Side-chain substitutions in a nanobody modelled against a bacterial cupin domain

The starting design is a 123-residue nanobody (VHH) that sits against a bacterial cupin type-2 domain-containing protein, using its framework as well as its three CDR loops. All structures and effects described here are computed, from predicted complexes evaluated at their interface, and none is measured. Numbering is sequential along each chain and follows no antibody scheme.

Target sequence: MFIFHKETTLEDLGNGVTRRILAHDGKMMAVEVNFEQGAIGPMHNHPHEQLTYVLSGEFEFTIGEEKHVVRAGDTLYKRPNIMHGCVCLKPGTLLDTFTPVREDFLKA

Starting nanobody sequence: QVQLQESGGGLVQAGGSLRLSCTASGRTSNIVIMGWFRQAPGKEREFVATVNAKGRYTDYADSVKGRFTISRDNAKNTVYLQMNSLKPEDTAVYYCAAWAYVDADRRSAEIYWGQGTQVTVSS

A model of the two together, with the target as the first chain:
């Protein structure tokens, strides 16, 4: 399966955050999330296991009890149900990958 | 810097409804997002719903989508959680949360928690 970026839909999540659902099939899903400076990814959790790759920018991430500043090239592992959130320090983009598929993102 | 006070918890039968309220005080102008979490005995605290400062953008946990509605009254610095079609699995302590910037440059934010309000749904 090929998912071409120009054919994806940009969704406005509010407060300077936008999202594109990328490739997803079987047990895996890729999602692009874009942040303006100062935008917040609110603390939340979900049962999905998640890896995040920082494509660009700079973010203060909280994962469980740990807080660190991350930037392009850094990766984050988020175990199922761990509380996590971030503040965007420099505008940028995260690549979020999930297993299983975030079916909640696909509902209309 | 931000204080949160929940109200509206109680005992309700399955299928029933309940409305929670949370009022913010202190440095409320720094609040960007407010939301609700819950924690059942022996379980980790879990996300329920969030709403942004303007009240336009909401997000919900999959388990409550379609049954719960979050809303906000900025004049009262209050967020509401309307809980409909309640199930025994919704039984938990419900916590109000607020994300607020802690510095003038908006480079750091902290989450603030209320003390929690008990919701019990009987079968």
């Amino acid at each position: 399966m090929f998912i071409f970026h120009k054919e994806t839909t940009l969704e406005d999540l509010g407060n300077g955050v936008t999202r594109r659902i990328l490739a997803h099939d079987g047990k895996m899903m890729a999602v692009e999330v874009n942040f303006e400076q100062g935008a917040i990814g609110p603390m939340h959790n979900h049962p999905h296991e998640q890896l995040t790759y920082v494509l660009s920018g700079e973010f203060e991430f909280t994962i469980g009890e740990e807080k660190h500043v991350v930037r392009a090239g850094d990766t984050l592992y988020k175990r199922p149900n761990i509380m996590h959130g971030c503040v965007c320090l420099k505008p940028g983009t995260l690549l979020d990958t999930f297993t299983p598929v975030r079916e909640d993102f696909l509902k209309a | 810097q931000v204080q949160l006070q929940e109200s509206g918890g109680g005992l309700v039968q399955a299928g029933g409804s309940l409305r929670l309220s949370c009022t913010a005080s202190g440095r409320t102008s720094n609040i960007v997002i407010m939301g609700w979490f819950r924690q059942a005995p022996g379980k980790e605290r879990e996300f329920v719903a969030t709403v942004n400062a303007k009240g336009r953008y909401t997000d919900y946990a999959d388990s409550v989508k379609g049954r719960f509605t979050i809303s906000r009254d900025n004049a009262k610095n209050t967020v509401y959680l309307q809980m409909n079609s309640l199930k025994p699995e919704d039984t938990a302590v419900y916590y109000c949360a607020a994300w607020a910037y802690v510095d003038a440059d908006r480079r750091s934010a902290e989450i603030y928690w209320g003390q929690g309000t008990q919701v019990t749904v009987s079968s």

The target's strand residue I40 and the loop from P42 to N45 lie at the center of the site. In CDR1, V32 rests against target I40, and I33 against I40 and P42. In CDR2, N52 hydrogen-bonds to target N15, while Y57 hydrogen-bonds to target D12 and lies along L13 and G14. In CDR3, W99 covers target I40, P42 and M43, Y101 meets I40 and bonds to the G38 backbone, A109 touches I40 and I111 touches M43. Binder S108 hydrogen-bonds to target E60, and binder E110 forms a salt bridge with target K67.

In the framework, F37 and F47 contact target M83 and H44, respectively, and R45 and F47 make backbone hydrogen bonds to target N45. Binder E44 and D62 pair with target R79 and K107. Every substitution is in the nanobody, and each variant is made from and compared with the incumbent, the best design up to that point.

Variant 1, V32A/Y57R/A109L, is strongly disfavored by the calculation. The complex cannot be modelled reliably, so the new contacts are unknown. The substitutions shorten one side chain facing target I40, enlarge another, and remove the tyrosine lying along target D12 to G14. Their effects cannot be separated, and the starting design remains the incumbent.

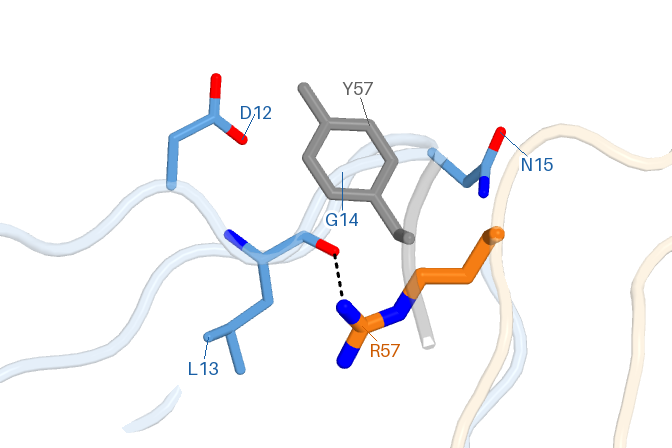
Y57R is shown with target D12, L13, G14 and N15, with the old side chain gray, the new one orange and target residues blue, as in all close-ups. Only one of the repeated predictions is pictured each time, with dashes for its possible hydrogen bonds; some don't hold up in repeat predictions, and the text doesn't count them.

Variant 2, Y57R/W99Q/A109L, greatly improves predicted binding and becomes the incumbent. R57 gives up the tyrosine's bond to target D12 for one to the L13 backbone. Q99 covers less surface than tryptophan, but its amide hydrogen-bonds to the backbone of target M43. L109 reaches target V87 as well as I40 and makes a backbone hydrogen bond to K67. Elsewhere, binder W113 gains contact with target M83, and binder Y101 loses its hold on G38 and I40. Since Y57R and A109L also appear in variant 1, the contrast points to keeping V32, introducing Q99, or both.

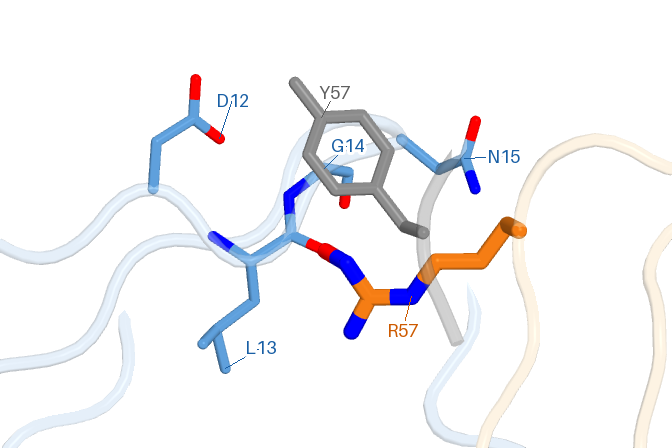
Y57R is shown beside target D12, L13, G14 and N15.

With variant 3, Q99L/R107F/S108T, computed binding goes down sharply, and no dependable binding mode emerges. Leucine cannot reproduce the side-chain hydrogen bond from Q99 to target M43. Phenylalanine cannot replace the salt bridge that binder R107 makes with target E58 in the incumbent. Threonine retains the hydroxyl that S108 offers target E60, but adds a branch. Lost polar pairing is a plausible cause, though no single substitution is isolated.

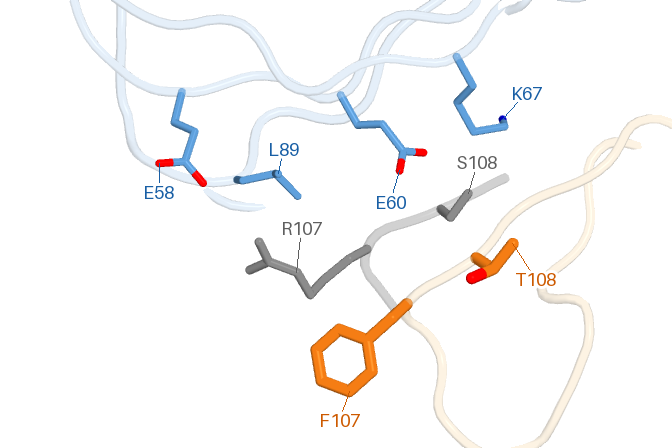
R107F and S108T are overlaid on the earlier design's pose, with target E58, E60, K67 and L89.

Variant 4, E110R, reduces predicted binding. The CDR3 glutamate pairs with target K67, whereas arginine brings a like charge and finds no lasting partner. The nearby salt bridge from binder R107 to target E58 also disappears, and renewed contact of binder Y101 with G38 and I40 does not compensate. This suggests that the lysine on the target's strand is best met by an acid.

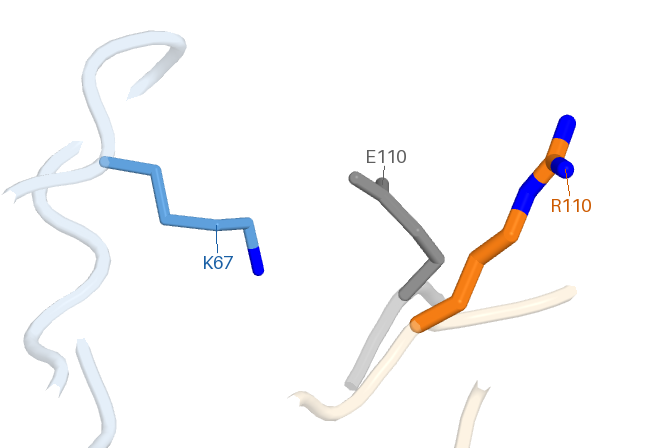
E110R is shown with target K67.

Variant 5, Q99D, is heavily disfavored by the calculation, which finds no reliable placement for the nanobody. Aspartate is shorter than glutamine, is negatively charged and lacks the amide hydrogen-bond donor. It probably cannot keep the bond to the target M43 backbone, and burying its charge would be costly. Polarity alone is evidently not enough at position 99.

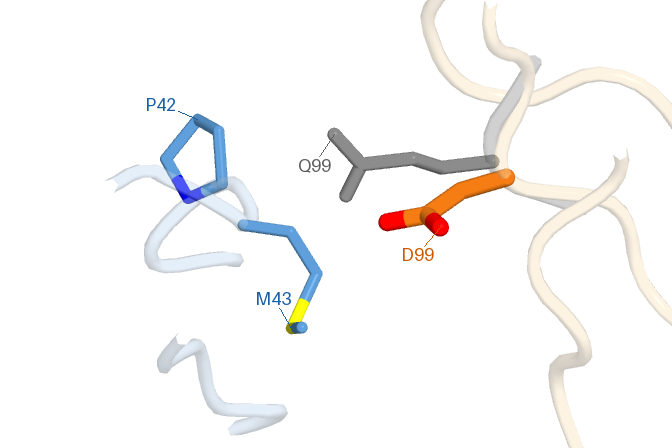
Q99D is overlaid on the earlier design's pose, with target P42 and M43.

For variant 6, N52L/E110D, computed binding goes up, and both substitutions are carried forward. N52 in CDR2 only grazes target N15 by this stage, whereas leucine settles against it. D110 preserves the salt bridge to target K67 with a shorter, less flexible side chain. Either the fuller contact or the more constrained ion pair could account for the gain.

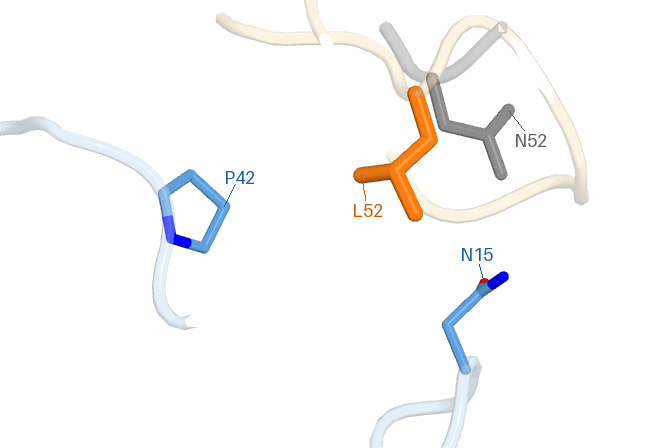
N52L is shown with target N15 and P42.

Variant 7, I33V, improves predicted binding and becomes the incumbent. Both residues rest against target P42 from CDR1, so the contacts do not explain the difference. Valine keeps the branched, nonpolar character with one carbon fewer and may fit more easily beside the proline ring.

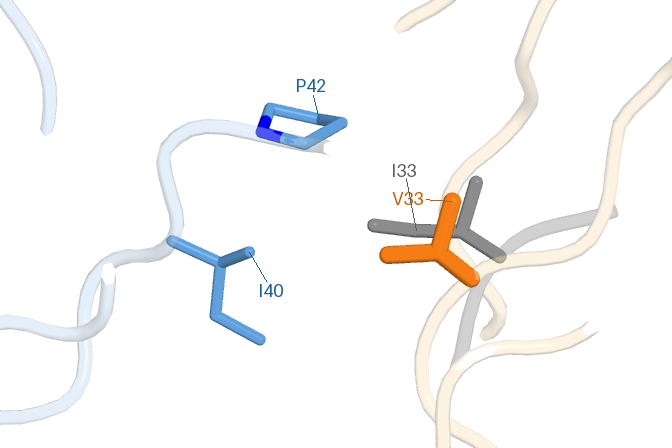
I33V is shown with target I40 and P42.

Variant 8, G55S/R57Y/S108K, leaves predicted binding essentially unchanged and is not retained. Serine at 55, like glycine, only brushes target N15, and tyrosine at 57 lies against target L13 as arginine does. K108 touches target E60 but lacks the hydrogen bonds that S108 now makes to E60 and K67. Binder Y101 gains contact with target V87, while binder K54 loses a backbone bond to N15. These positions appear tolerant, although gains and losses may cancel.

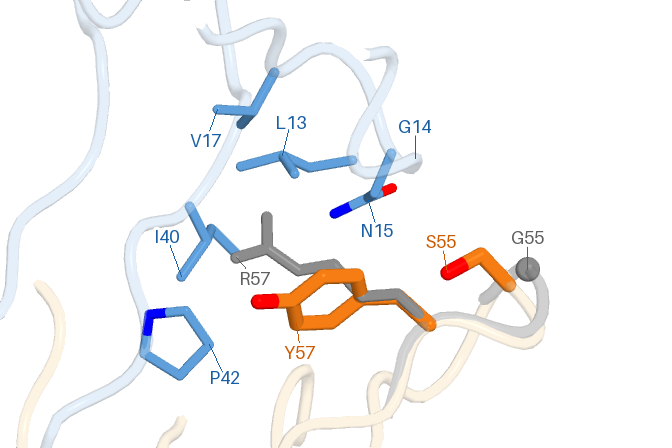
R57Y and G55S are shown with target L13, G14, N15, V17, I40 and P42.

The calculation is indifferent to variant 9, L52F/R56Y, and the incumbent stands. Phenylalanine extends the contact at position 52 from target N15 to I40 and P42, and binder Q99 also picks up P42. Position 56 stays at the fringe of N15 with either side chain. There is room for an aromatic ring at 52, but the extra contact brings no net benefit in this pairing.

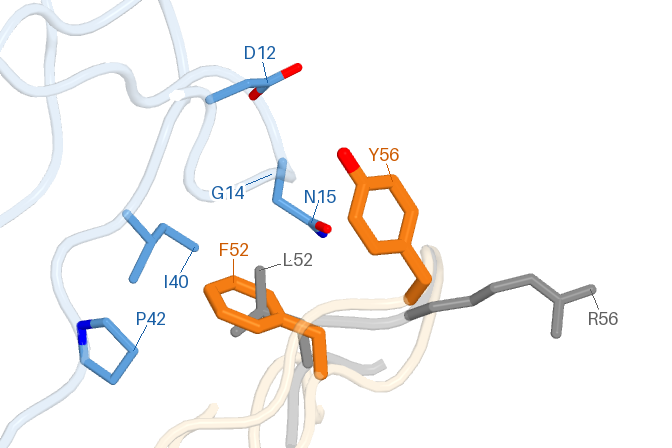
L52F and R56Y are shown with target D12, G14, N15, I40 and P42.

Variant 10, L52V/Y101T/L109F, greatly reduces predicted binding. V52 still meets target N15, while T101 loses even the tyrosine's light contacts. F109 keeps the backbone bond to target K67, but not the leucine's bond to E60 or its nonpolar contact with I40 and V87. Neighboring interactions also go: binder R107 with target E58, and binder S108 and D110 with target K67. A ring that fits poorly at 109 may displace this stretch of CDR3, though the other substitutions could contribute.

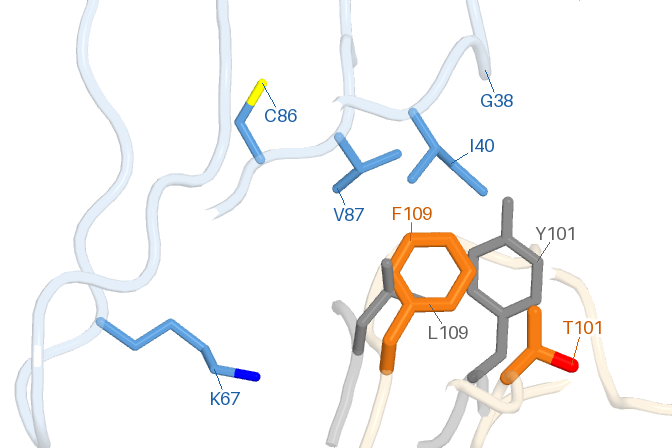
L109F and Y101T are shown with target G38, I40, K67, C86 and V87.

Variant 11, D59M/R107W, is disfavored by the calculation. Methionine at 59 in CDR2 lies against target P42 and H44, where aspartate only skims P42. Tryptophan at 107 keeps the arginine's contact with target L89 but cannot form its salt bridge with E58. The lost ion pair is the likelier cause, since arginine serves both neighbors, one with its aliphatic stem and the other with its charged tip.

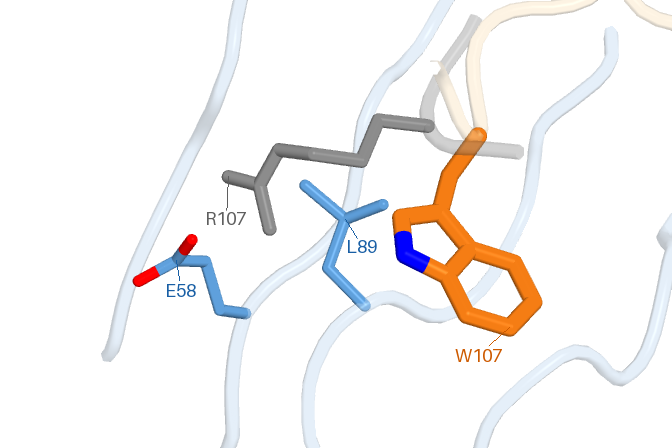
R107W is shown with target E58 and L89.

Computed binding goes down steeply for variant 12, V32I/Q99Y/Y101V, whose placement on the target is uncertain. Isoleucine adds bulk beside target I40, tyrosine replaces the amide bonded to target M43, and valine shortens a residue with only marginal contacts. A poor fit at 99 would agree with variants 3 and 5, but is not isolated here.

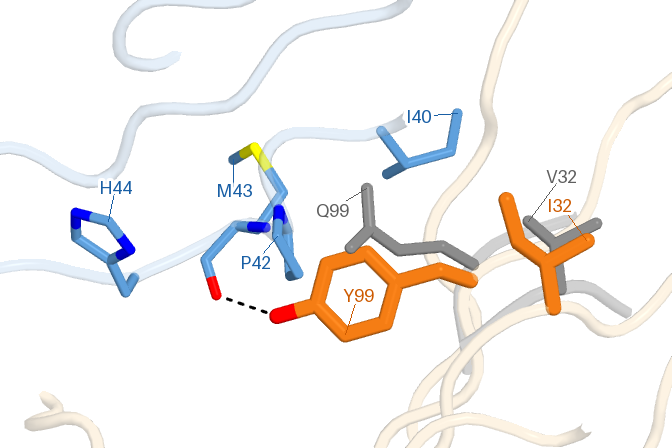
Q99Y and V32I are shown with target I40, P42, M43 and H44.

Variant 13, L52N/R57G/L109T, reduces predicted binding. Asparagine at 52 maintains contact with target N15, but glycine at 57 leaves target L13 almost uncovered. T109 only grazes target I40, K67 and V87, and the backbone bonds at this position are lost. Binder K65 gains a bond to the target D104 backbone and binder Y101 moves against I40, without making up the deficit. Reduced burial of the target's nonpolar strand residues is a reasonable explanation.

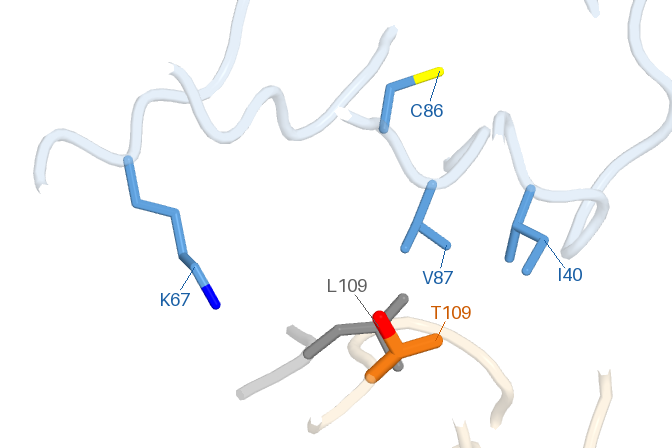
L109T is shown with target I40, K67, C86 and V87.

The calculation strongly disfavors variant 14, L52S/R57K/D110P, and gives no trustworthy complex. Serine offers less surface to target N15, while lysine keeps the positive charge beside target L13. Proline removes the acid paired with target K67 and constrains the backbone next to binder L109. That makes D110P a likely contributor, although it is not tested alone.

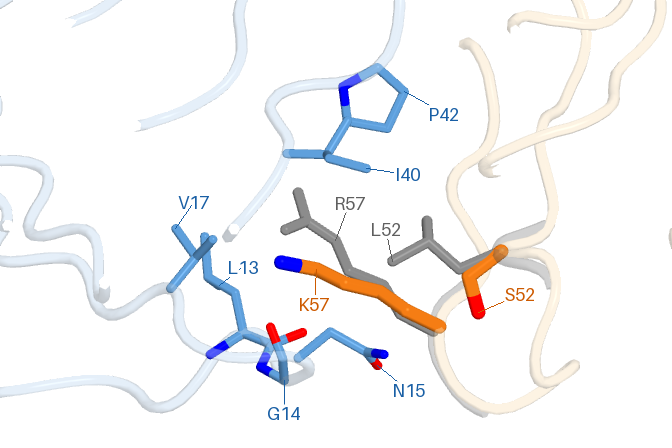
R57K and L52S are overlaid on the earlier design's pose, with target L13, G14, N15, V17, I40 and P42.

With variant 15, Q99W, computed binding goes down. The restored tryptophan spreads over target I40, P42, M43, G85 and C86, but the hydrogen bond to the M43 backbone is gone, and binder V32 and L109 both lose contact with I40. The large ring appears to gain surface at its neighbors' expense. This isolated reversal supports a contribution from W99Q in variant 2.

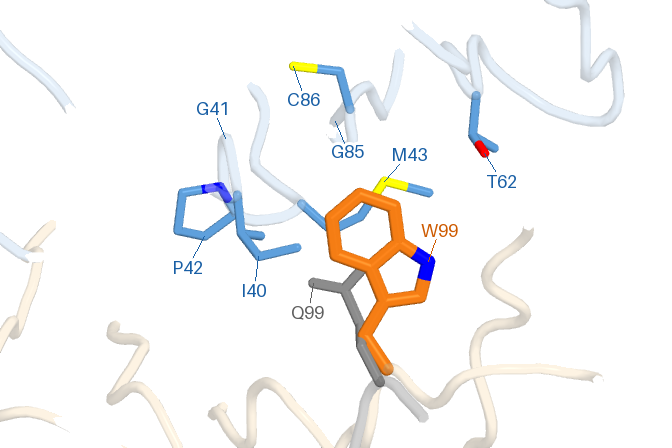
Q99W is shown with target I40, G41, P42, M43, T62, G85 and C86.

Variant 16, K54F, has no appreciable effect on predicted binding and is not retained. This CDR2 position bonds to target N15 through the backbone both before and after, which probably explains why the side chain matters little.

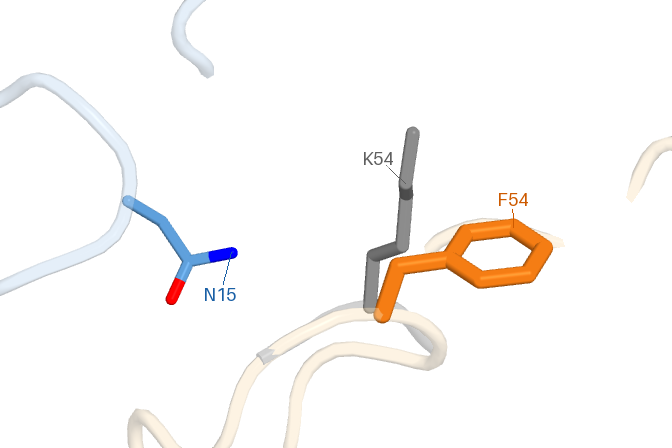
K54F is shown with target N15.

The best design overall is variant 7, which differs from the start by I33V/N52L/Y57R/W99Q/A109L/E110D. Its predicted binding is greatly improved and its interface is modelled with confidence, though actual binding remains untested.

Final nanobody sequence: QVQLQESGGGLVQAGGSLRLSCTASGRTSNIVVMGWFRQAPGKEREFVATVLAKGRRTDYADSVKGRFTISRDNAKNTVYLQMNSLKPEDTAVYYCAAQAYVDADRRSLDIYWGQGTQVTVSS

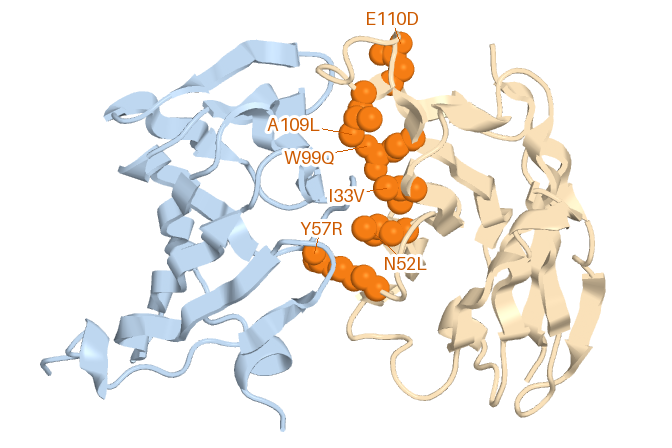
The whole final complex is shown with the target pale blue, the binder pale orange and the side chains that differ from the start as orange spheres.

Against this target, the predictions favor a CDR3 that combines moderate bulk with well-placed polar groups. The preferred residues are glutamine at 99 for the target M43 backbone, leucine at 109 for target I40 and V87, and an acid at 110 for target K67. Arginine at 107, spanning target E58 and L89, also appears valuable, though the evidence at 107 and 109 comes from combined substitutions. Valines at 32 and 33 cover target I40 and P42, leucine or phenylalanine at 52 meets N15, and arginine or tyrosine at 57 covers L13. Positions 54 to 56 appear permissive. The framework contacts with target H44, N45, R79, M83 and K107 persist but are never varied.

The predictions argue against aspartate or tryptophan at 99 and against arginine at 110. Less directly, they disfavor leucine or tyrosine at 99, aromatics at 107, phenylalanine or threonine at 109, and proline at 110. Throughout, added nonpolar contact does not pay in the calculation when a key hydrogen bond or salt bridge is lost along the way.